# Interface substitutions in a nanobody against a DUF2249 protein

The target was a DUF2249 domain-containing protein from Pseudomonadota.

Target sequence: MKLRRILDVSQLEPCEPLERVLATLPTLQPGEYLQVLHRMEPHLLYPILTRTGYAWKTKSGQTTLIEIYIWRSDDHQAQLAVQTDAA

Starting nanobody, numbered sequentially: ELQLVESGGGLVQAGGSLTVSCAASGRTLRDYLAGWSRQAPGKERELVAGIFGSGLTFYADSVKGRFTISRDNAKNTLYLQMNSLKPEDTAMYYCAAIDDDNGFYFDDDDDTYWGQGTQVTVSG

The two are predicted to dock like this:
């Protein structure tokens, strides 16, 4: 069962990571979460996520400096999966 | 420098429609992350919708499906088409543009341009 989608934006030019993340989020399926691999903390993203119906958890990454797990706020299956995978 | 002027606000009945416009001058609006925010009396300003230079759009949950943001590059003008209006949509609507080359700061006032606002009042 594949509930994780990975988006690596760590090598993209400035401004491209935000746009790529926002383009991908509407395509998430029920129970699915997005793991974003990023080189810096995207402060503009967080207010947008809140207003557009997504929850997130940011961690220091193993592959890149920052990992951000994003899921639909009303998706309890995805939330549980993130709690397990990002613990 | 970028200047933003909103227009098209007014009084409309609940369930009605209204389009507000934001004419940009001094710079090309397509080079910015452009958008609309609104502020009701006694409340904090809140995001309504945004549009990237590429044309990618995003919306607050409270307006999704009812509002449409668009940009006319030839006229250097941003639009917000508001349908199925509700009394809670009553607010001053502000056009904004963000030149964020340095890592995505929403609150960086040096990189954010704001218009003076246009009032939208929904009765009923």
């Amino acid at each position: 069962m594949k509930l994780r989608r990975i988006l690596d934006v760590s090598q993209l030019e400035p401004c491209e990571p935000l746009e790529r993340v926002l383009a991908t989020l509407p395509t998430l399926q029920p129970g699915e979460y997005l793991q974003v691999l990023h080189r810096m903390e995207p402060h503009l993203l967080y207010p947008i996520l809140t207003r557009t119906g997504y929850a997130w958890k940011t961690k220091s990454g193993q592959t890149t400096l920052i990992e951000i797990y994003i899921w639909r706020s009303d998706d309890h299956q995805a939330q549980l999966a993130v709690q397990t995978d990002a613990a | 420098e970028l200047q933003l002027v909103e227009s098209g606000g007014g009084l409309v009945q609940a369930g009605g429609s209204l389009t507000v416009s934001c004419a940009a001058s001094g710079r090309t609006l397509r080079d910015y992350l452009a958008g609309w925010s609104r502020q009701a009396p006694g409340k904090e300003r809140e995001l309504v919708a945004g549009i990237f230079g590429s044309g990618l759009t995003f919306y607050a949950d409270s307006v999704k499906g009812r509002f449409t943001i668009s940009r006319d590059n030839a006229k250097n003008t941003l639009y917000l088409q508001m349908n199925s209006l509700k009394p809670e949509d009553t607010a001053m609507y502000y056009c904004a543009a963000i030149d964020d080359d340095n890592g995505f700061y929403f609150d960086d006032d040096d990189d954010t341009y704001w218009g003076q606002g246009t009032q939208v009042t929904v009765s009923g």

All structures and binding outcomes here are predictions, with no measurements behind them.

## Candidate 1

With histidine in place of Ser54, leucine in place of Asp101 and isoleucine in place of Tyr105, predicted binding got worse than in the template (the best design so far, here the starting nanobody). Ser54 in CDR2 had hydrogen-bonded to target Glu19. In CDR3, Asp101 had grazed target Pro14 and Cys15, and Tyr105 target His43 and Leu44. The variant could not be placed reliably, so its new contacts were unknown.

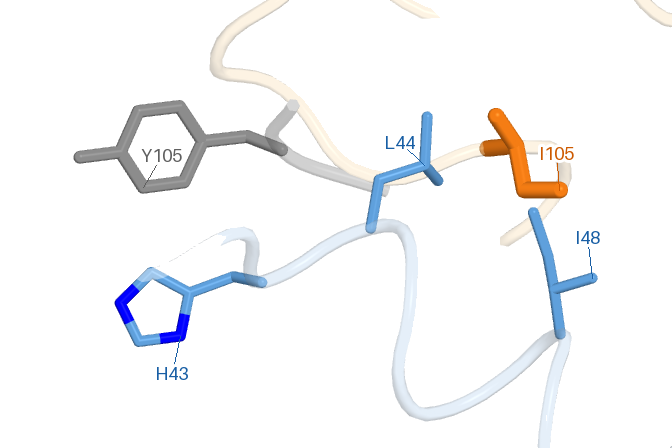
Isoleucine (orange) in place of Tyr105 (gray), overlaid on the template pose, with target His43, Leu44 and Ile48 (blue). These views use one predicted model apiece and draw its polar contacts as dashes; a bond that most other predictions lack is treated as absent in the text.

## Candidate 2

When the binder took on tyrosine in place of Phe52, asparagine in place of Phe104 and valine in place of Phe106, modelled engagement was impaired. Phe52 had rested against target Leu18, Glu19 and Leu22, and Phe104 against target Leu18 and Leu44, while Phe106 had no steady partner. No dependable pose emerged, perhaps because polar groups suited those leucines poorly.

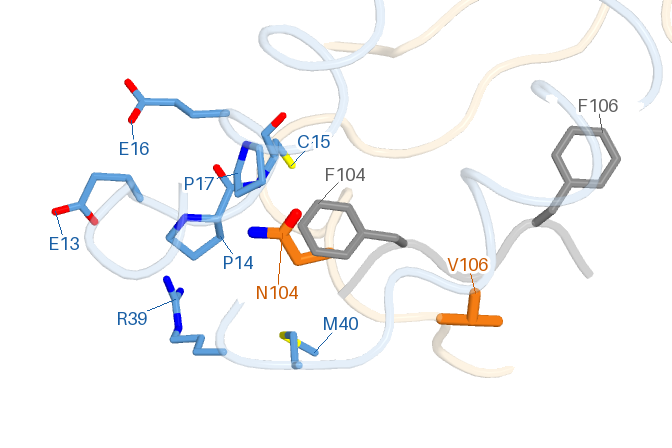
Asparagine and valine in place of Phe104 and Phe106, overlaid on the template pose, with target Pro14, Cys15 and Met40.

## Candidate 3

Histidine in place of Ser54, tryptophan in place of Asp100 and valine in place of Asn102 were predicted to impair binding. Asp100 had only brushed target Cys15, and Asn102 target Met40. Disturbing the serine's bond to target Glu19 was one possible cause, but the complex was too uncertain to tell.

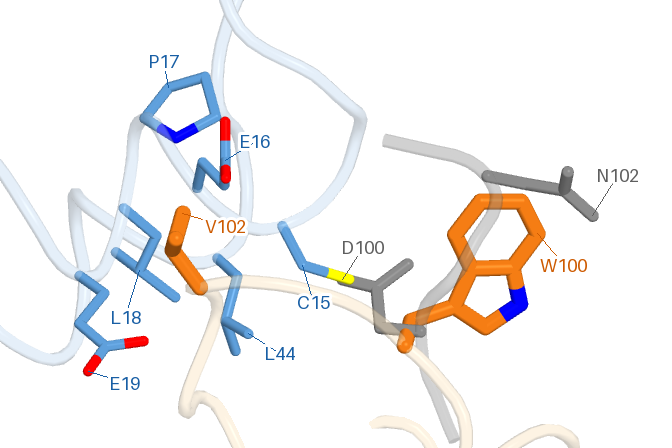
Tryptophan and valine in place of Asp100 and Asn102, overlaid on the template pose, with target Cys15 and Leu18.

## Candidate 4

In silico, arginine in place of Ser54, asparagine in place of Leu56 and glycine in place of Asn102 lowered affinity. Arginine might have paired with target Glu19, but no trustworthy pose supported that. Leu56 had covered target Glu19, Leu22 and Ala23, a largely nonpolar patch that asparagine would probably fit less well.

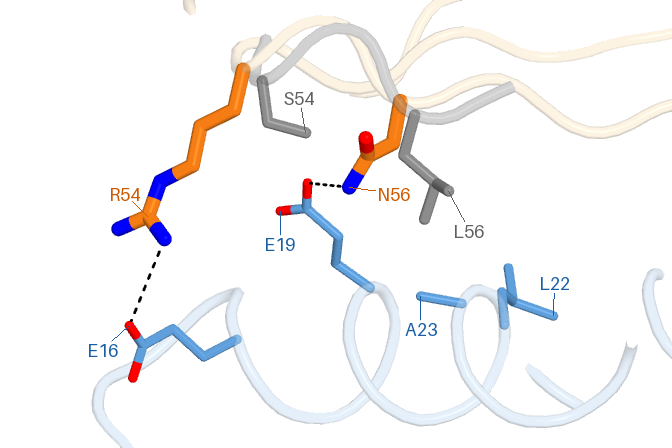
Asparagine and arginine in place of Leu56 and Ser54, with target Glu19, Leu22 and Ala23.

## Candidate 5

In the variant with valine in place of Phe58, tryptophan in place of Phe104 and asparagine in place of Tyr105, predicted recognition was poorer than in the template. The Phe58 ring had bridged target Leu22 and Ile48. Valine may have been too short for that, although the new arrangement was unresolved.

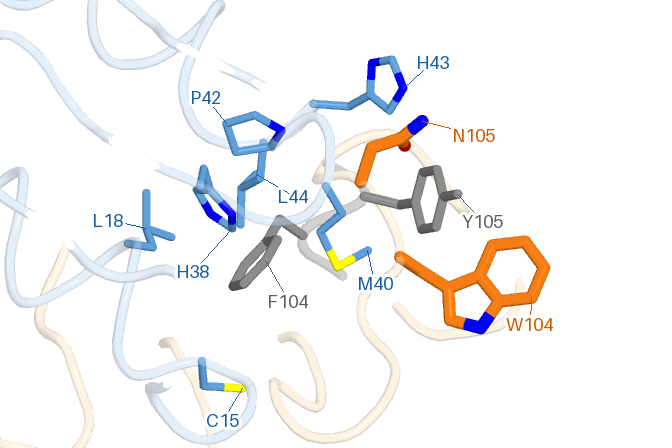
Tryptophan and asparagine in place of Phe104 and Tyr105, overlaid on the template pose, with target Leu18, His43 and Leu44.

## Candidate 6

Computed binding was weaker with tyrosine in place of both Ser54 and Phe58 and phenylalanine in place of Ile98. All three enlarged residues already in contact, including Ile98 against target Leu44. Crowding was plausible, though no reliable structure confirmed it.

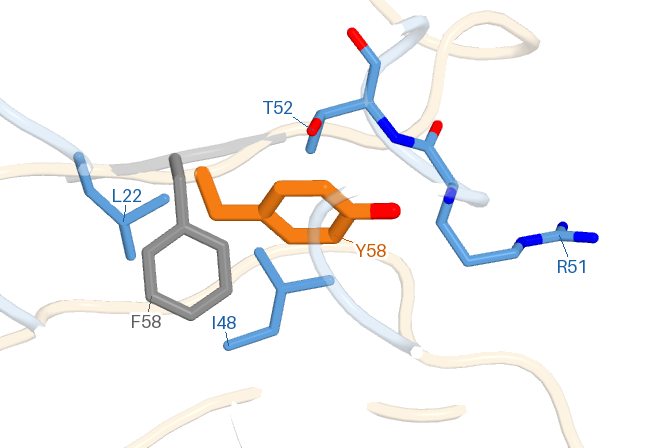
Tyrosine in place of Phe58, overlaid on the template pose, with target Leu22, Ile48 and Thr52.

## Candidate 7

As for isoleucine in place of both Leu33 and Tyr105, with tyrosine in place of Asp101, predicted binding got worse. Leu33 in CDR1 had just reached target Leu18 and Leu44, and the other two were similarly peripheral. Such light contacts did not explain why the pose became uncertain.

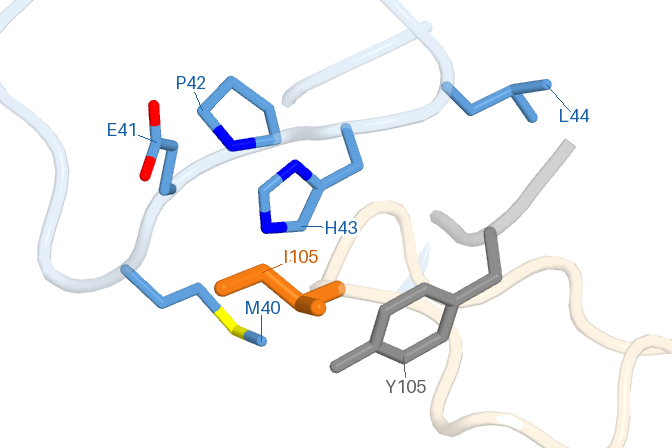
Isoleucine in place of Tyr105, overlaid on the template pose, with target Met40 through Leu44.

## Candidate 8

Given aspartate in place of Tyr59 and tryptophan in place of Phe104, the binder was expected to engage less well. Tyr59 had skimmed target Arg51 and Thr52, while Phe104 had shared a backbone hydrogen bond with target Leu44. A larger ring could have displaced that backbone, but the model settled on no clear geometry.

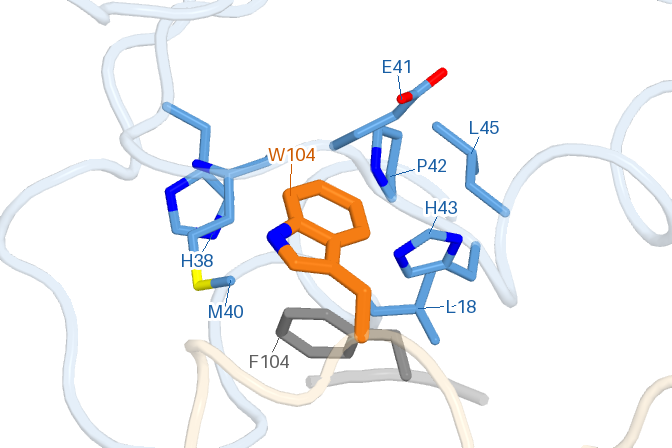
Tryptophan in place of Phe104, with target Leu18, His38 and Met40.

## Candidate 9

Tyrosine in place of Phe58 and asparagine in place of Tyr105 impaired predicted binding. The placement was again doubtful. Either a new hydroxyl beside target Leu22 and Ile48 or the loss of a ring near target His43 and Leu44 could have contributed.

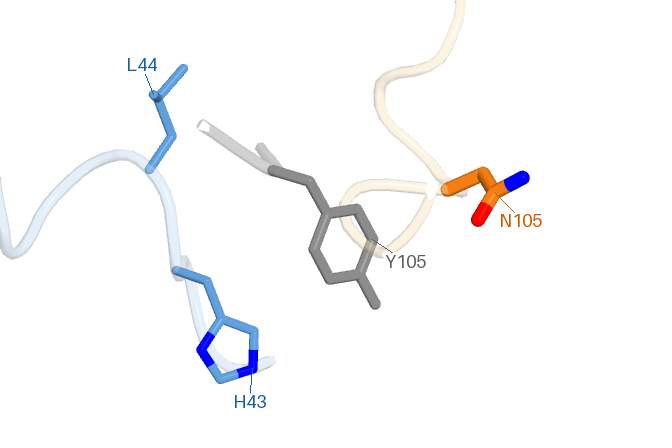
Asparagine in place of Tyr105, overlaid on the template pose, with target His43 and Leu44.

## Candidate 10

In silico, tryptophan in place of Tyr59 and phenylalanine in place of Tyr105 reduced affinity. Both positions stayed aromatic and had made only glancing contacts, which left the loss of a credible pose unexplained.

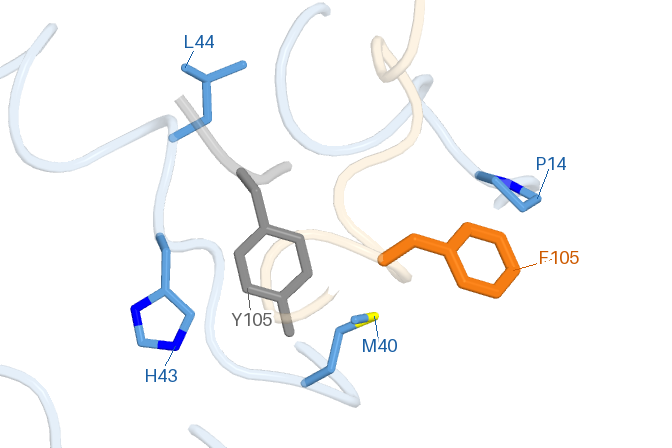
Phenylalanine in place of Tyr105, overlaid on the template pose, with target Pro14, His43 and Leu44.

## Candidate 11

With asparagine in place of Ser54, leucine in place of Asp101 and threonine in place of Phe106, modelled recognition was poorer than the template's. Only the serine had held a definite interaction, with target Glu19. Without a dependable complex, no single substitution could be blamed.

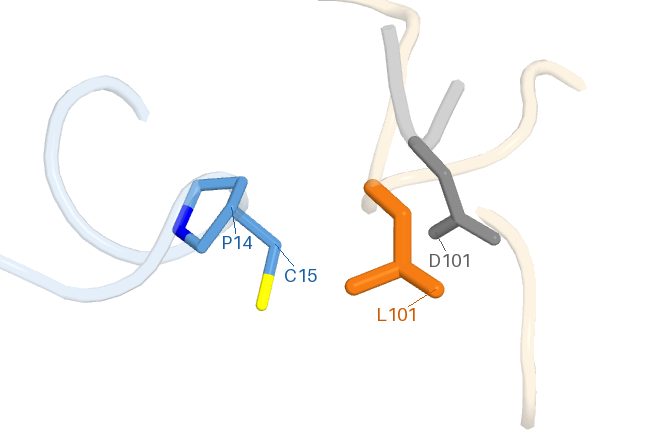
Leucine in place of Asp101, with target Pro14 and Cys15.

## Candidate 12

Predicted binding was weaker with arginine in place of Leu33, asparagine in place of Ser54 and tyrosine in place of Leu56. The new contacts could not be established. A charge near target Leu18 and Leu44 may have been costly, as may extra bulk against the target helix carrying Ala23.

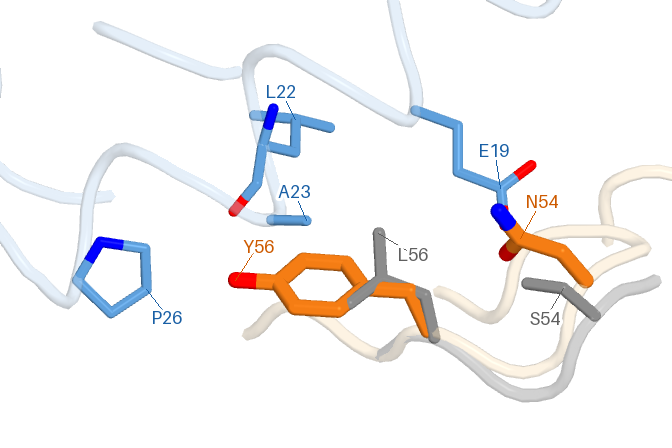
Tyrosine and asparagine in place of Leu56 and Ser54, overlaid on the template pose, with target Glu19, Leu22 and Ala23.

## Candidate 13

Glutamate in place of Phe52 and tryptophan in place of Phe104 were computed to impair binding. No convincing pose was found. Glutamate removed a ring from target Leu18 and Leu22 and would have brought a like charge near target Glu19, a plausible double penalty.

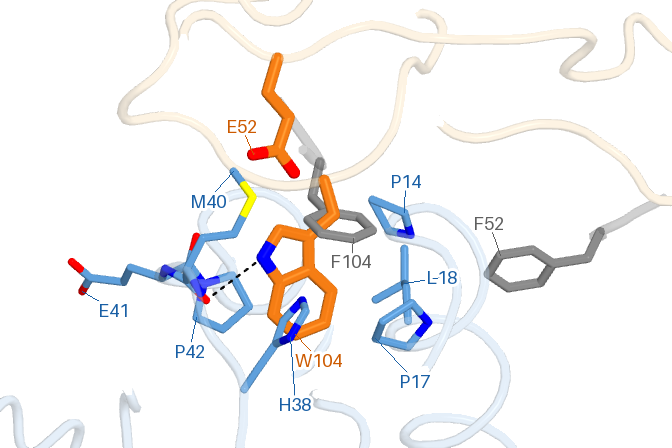
Tryptophan and glutamate in place of Phe104 and Phe52, with target Pro17, Leu18 and His38.

## Candidate 14

With leucine in place of Asp100 and serine in place of Asp108, predicted binding got far better. Where Asp100 had only brushed target Cys15, leucine settled against it, a sensible match for a fairly nonpolar side chain. Binder position 108 had no steady contact before or after. Better packing, less negative charge in CDR3 or both could have been responsible. This candidate became the template.

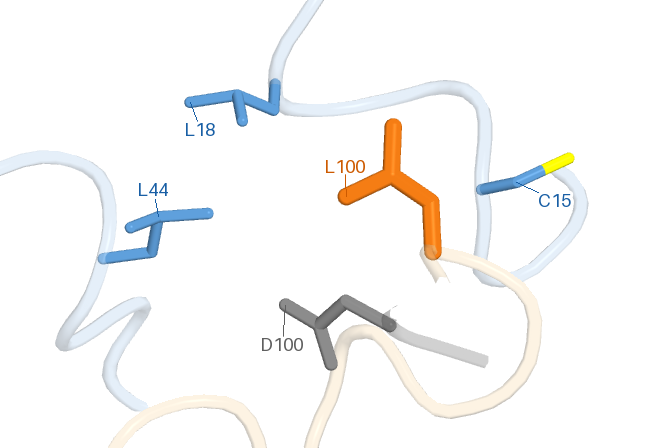
Leucine in place of Asp100, with target Cys15, Leu18 and Leu44.

## Candidate 15

When the binder took on tryptophan in place of Leu100 and isoleucine in place of Phe106, modelled engagement was severely impaired. Tryptophan still lay against target Cys15, and position 106 traded a faint contact with target Leu44 for one with His43. These small shifts did not account for so large a drop.

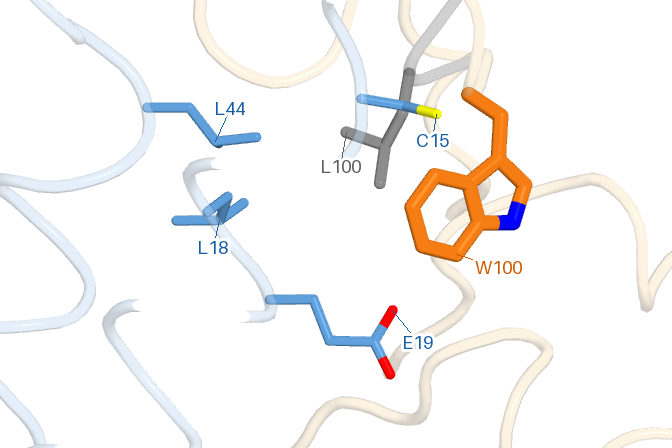
Tryptophan in place of Leu100, with target Cys15, Leu18 and Glu19.

## Candidate 16

Isoleucine in place of Leu56 and tryptophan in place of Asp101 were predicted to impair binding. Isoleucine kept target Glu19 and Ala23 but lost Leu22, perhaps through its different branching. Tryptophan leaned on target Glu13 and Cys15, where aspartate had merely grazed Pro14 and Cys15, yet the added contact brought no net benefit.

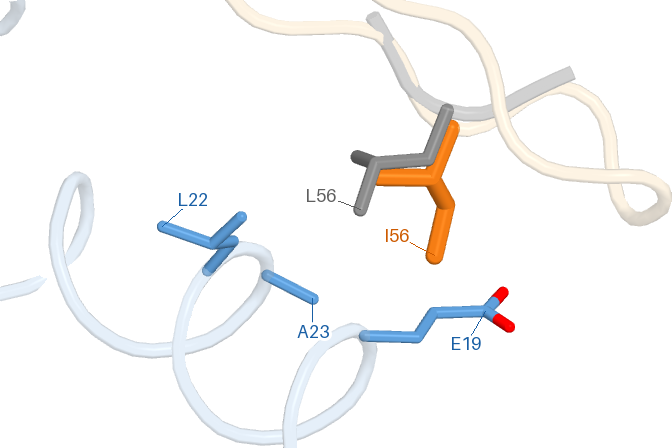
Isoleucine in place of Leu56, with target Glu19, Leu22 and Ala23.

## Candidate 17

In silico, alanine in place of Thr28, tyrosine in place of Phe106 and phenylalanine in place of Asp111 raised affinity. Phe106 had only skimmed target Leu44, whereas tyrosine hydrogen-bonded to the backbone of target Pro14 and nestled among Pro14, His38, Met40 and Pro42. Binder Ser108 also gained a backbone-to-backbone hydrogen bond with target Leu44.

Phe111 lightly touched that leucine, where aspartate had had no steady partner, and position 28 had none before or after. Tyrosine looked the likeliest contributor, its hydroxyl possibly anchoring the loop, but it was not tested alone. All three substitutions entered the template.

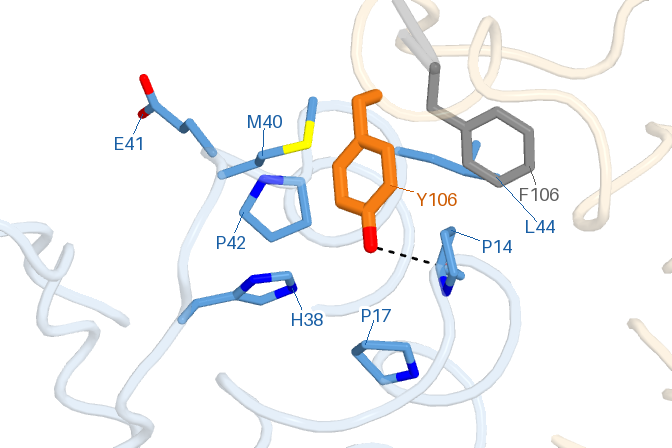
Tyrosine in place of Phe106, with target Pro14, His38, Met40 and Pro42.

## Candidate 18

In the variant with asparagine in place of Ser54, methionine in place of Tyr106 and arginine in place of Phe111, predicted recognition was far poorer than in the template. Asparagine preserved the bond to target Glu19. Methionine, lacking both ring and hydroxyl, exchanged the tyrosine's contacts for a faint one with target Leu44, and arginine found no steady partner. Hydrogen bonds from binder Tyr105 to target Pro14 and from binder Ser108 to target Leu44 also vanished, suggesting a wider CDR3 rearrangement.

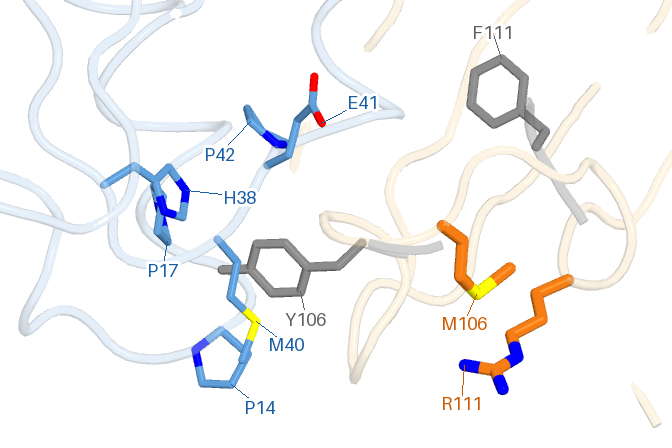
Methionine and arginine in place of Tyr106 and Phe111, with target Pro14, His38 and Met40.

## Candidate 19

Computed binding was much weaker with asparagine in place of Asp101 and phenylalanine in place of Asp110. Asparagine sat more firmly against target Cys15, and phenylalanine met target Pro47 where aspartate had grazed Leu44. The contacts did not explain the loss, though the aspartates may have supported the loop's shape.

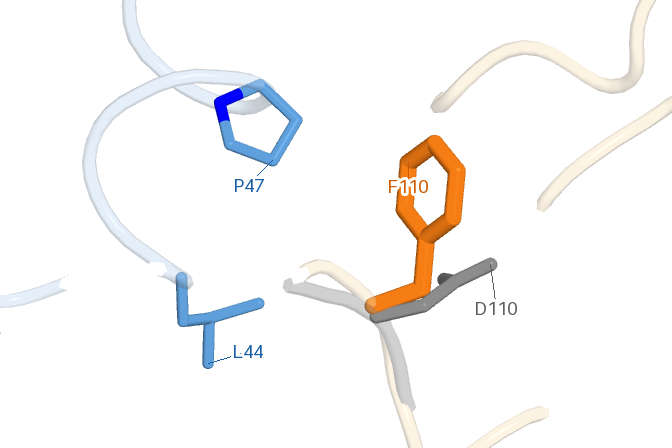
Phenylalanine in place of Asp110, with target Leu44 and Pro47.

## What the target wanted from a binder

The best design was candidate 17, which differed from the start by Ala28, Leu100, Tyr106, Ser108 and Phe111. Its predicted binding was far better than the starting nanobody's, and its interface was confidently modelled.

Final sequence: ELQLVESGGGLVQAGGSLTVSCAASGRALRDYLAGWSRQAPGKERELVAGIFGSGLTFYADSVKGRFTISRDNAKNTLYLQMNSLKPEDTAMYYCAAIDLDNGFYYDSDDFTYWGQGTQVTVSG

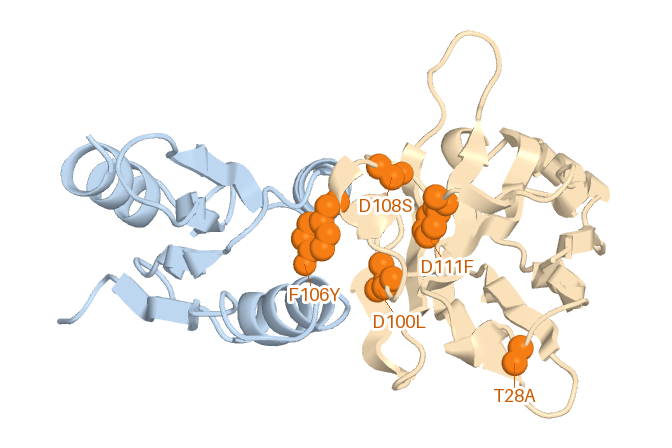
The final complex, with the target pale blue, the binder pale orange and the substituted side chains as orange spheres.

The predictions favored hydrophobic cover for the target helices: binder Phe52 on target Leu18 and Leu22, Leu56 on target Ala23, Leu47 and Phe58 on target Ile48, and Ile98 on target Leu44. Polar links accompanied it, with binder Ser54 bonded to target Glu19, and target Arg51 held by a salt bridge from binder Glu46 and a backbone bond from binder Asp61.

In CDR3, they favored a medium-sized aliphatic residue at 100 against target Cys15 and Leu18, and tyrosines at 105 and 106, both bonding to the backbone of target Pro14. Ser108 bonded through its backbone, so its side-chain preference was less clear.

The predictions argued against polar or charged replacements at binder positions 52, 56 and 58, tryptophan at 100 or 104, and giving up Asp101 or either of those tyrosines. These warnings all came from combined substitutions, so they applied only tentatively to single positions.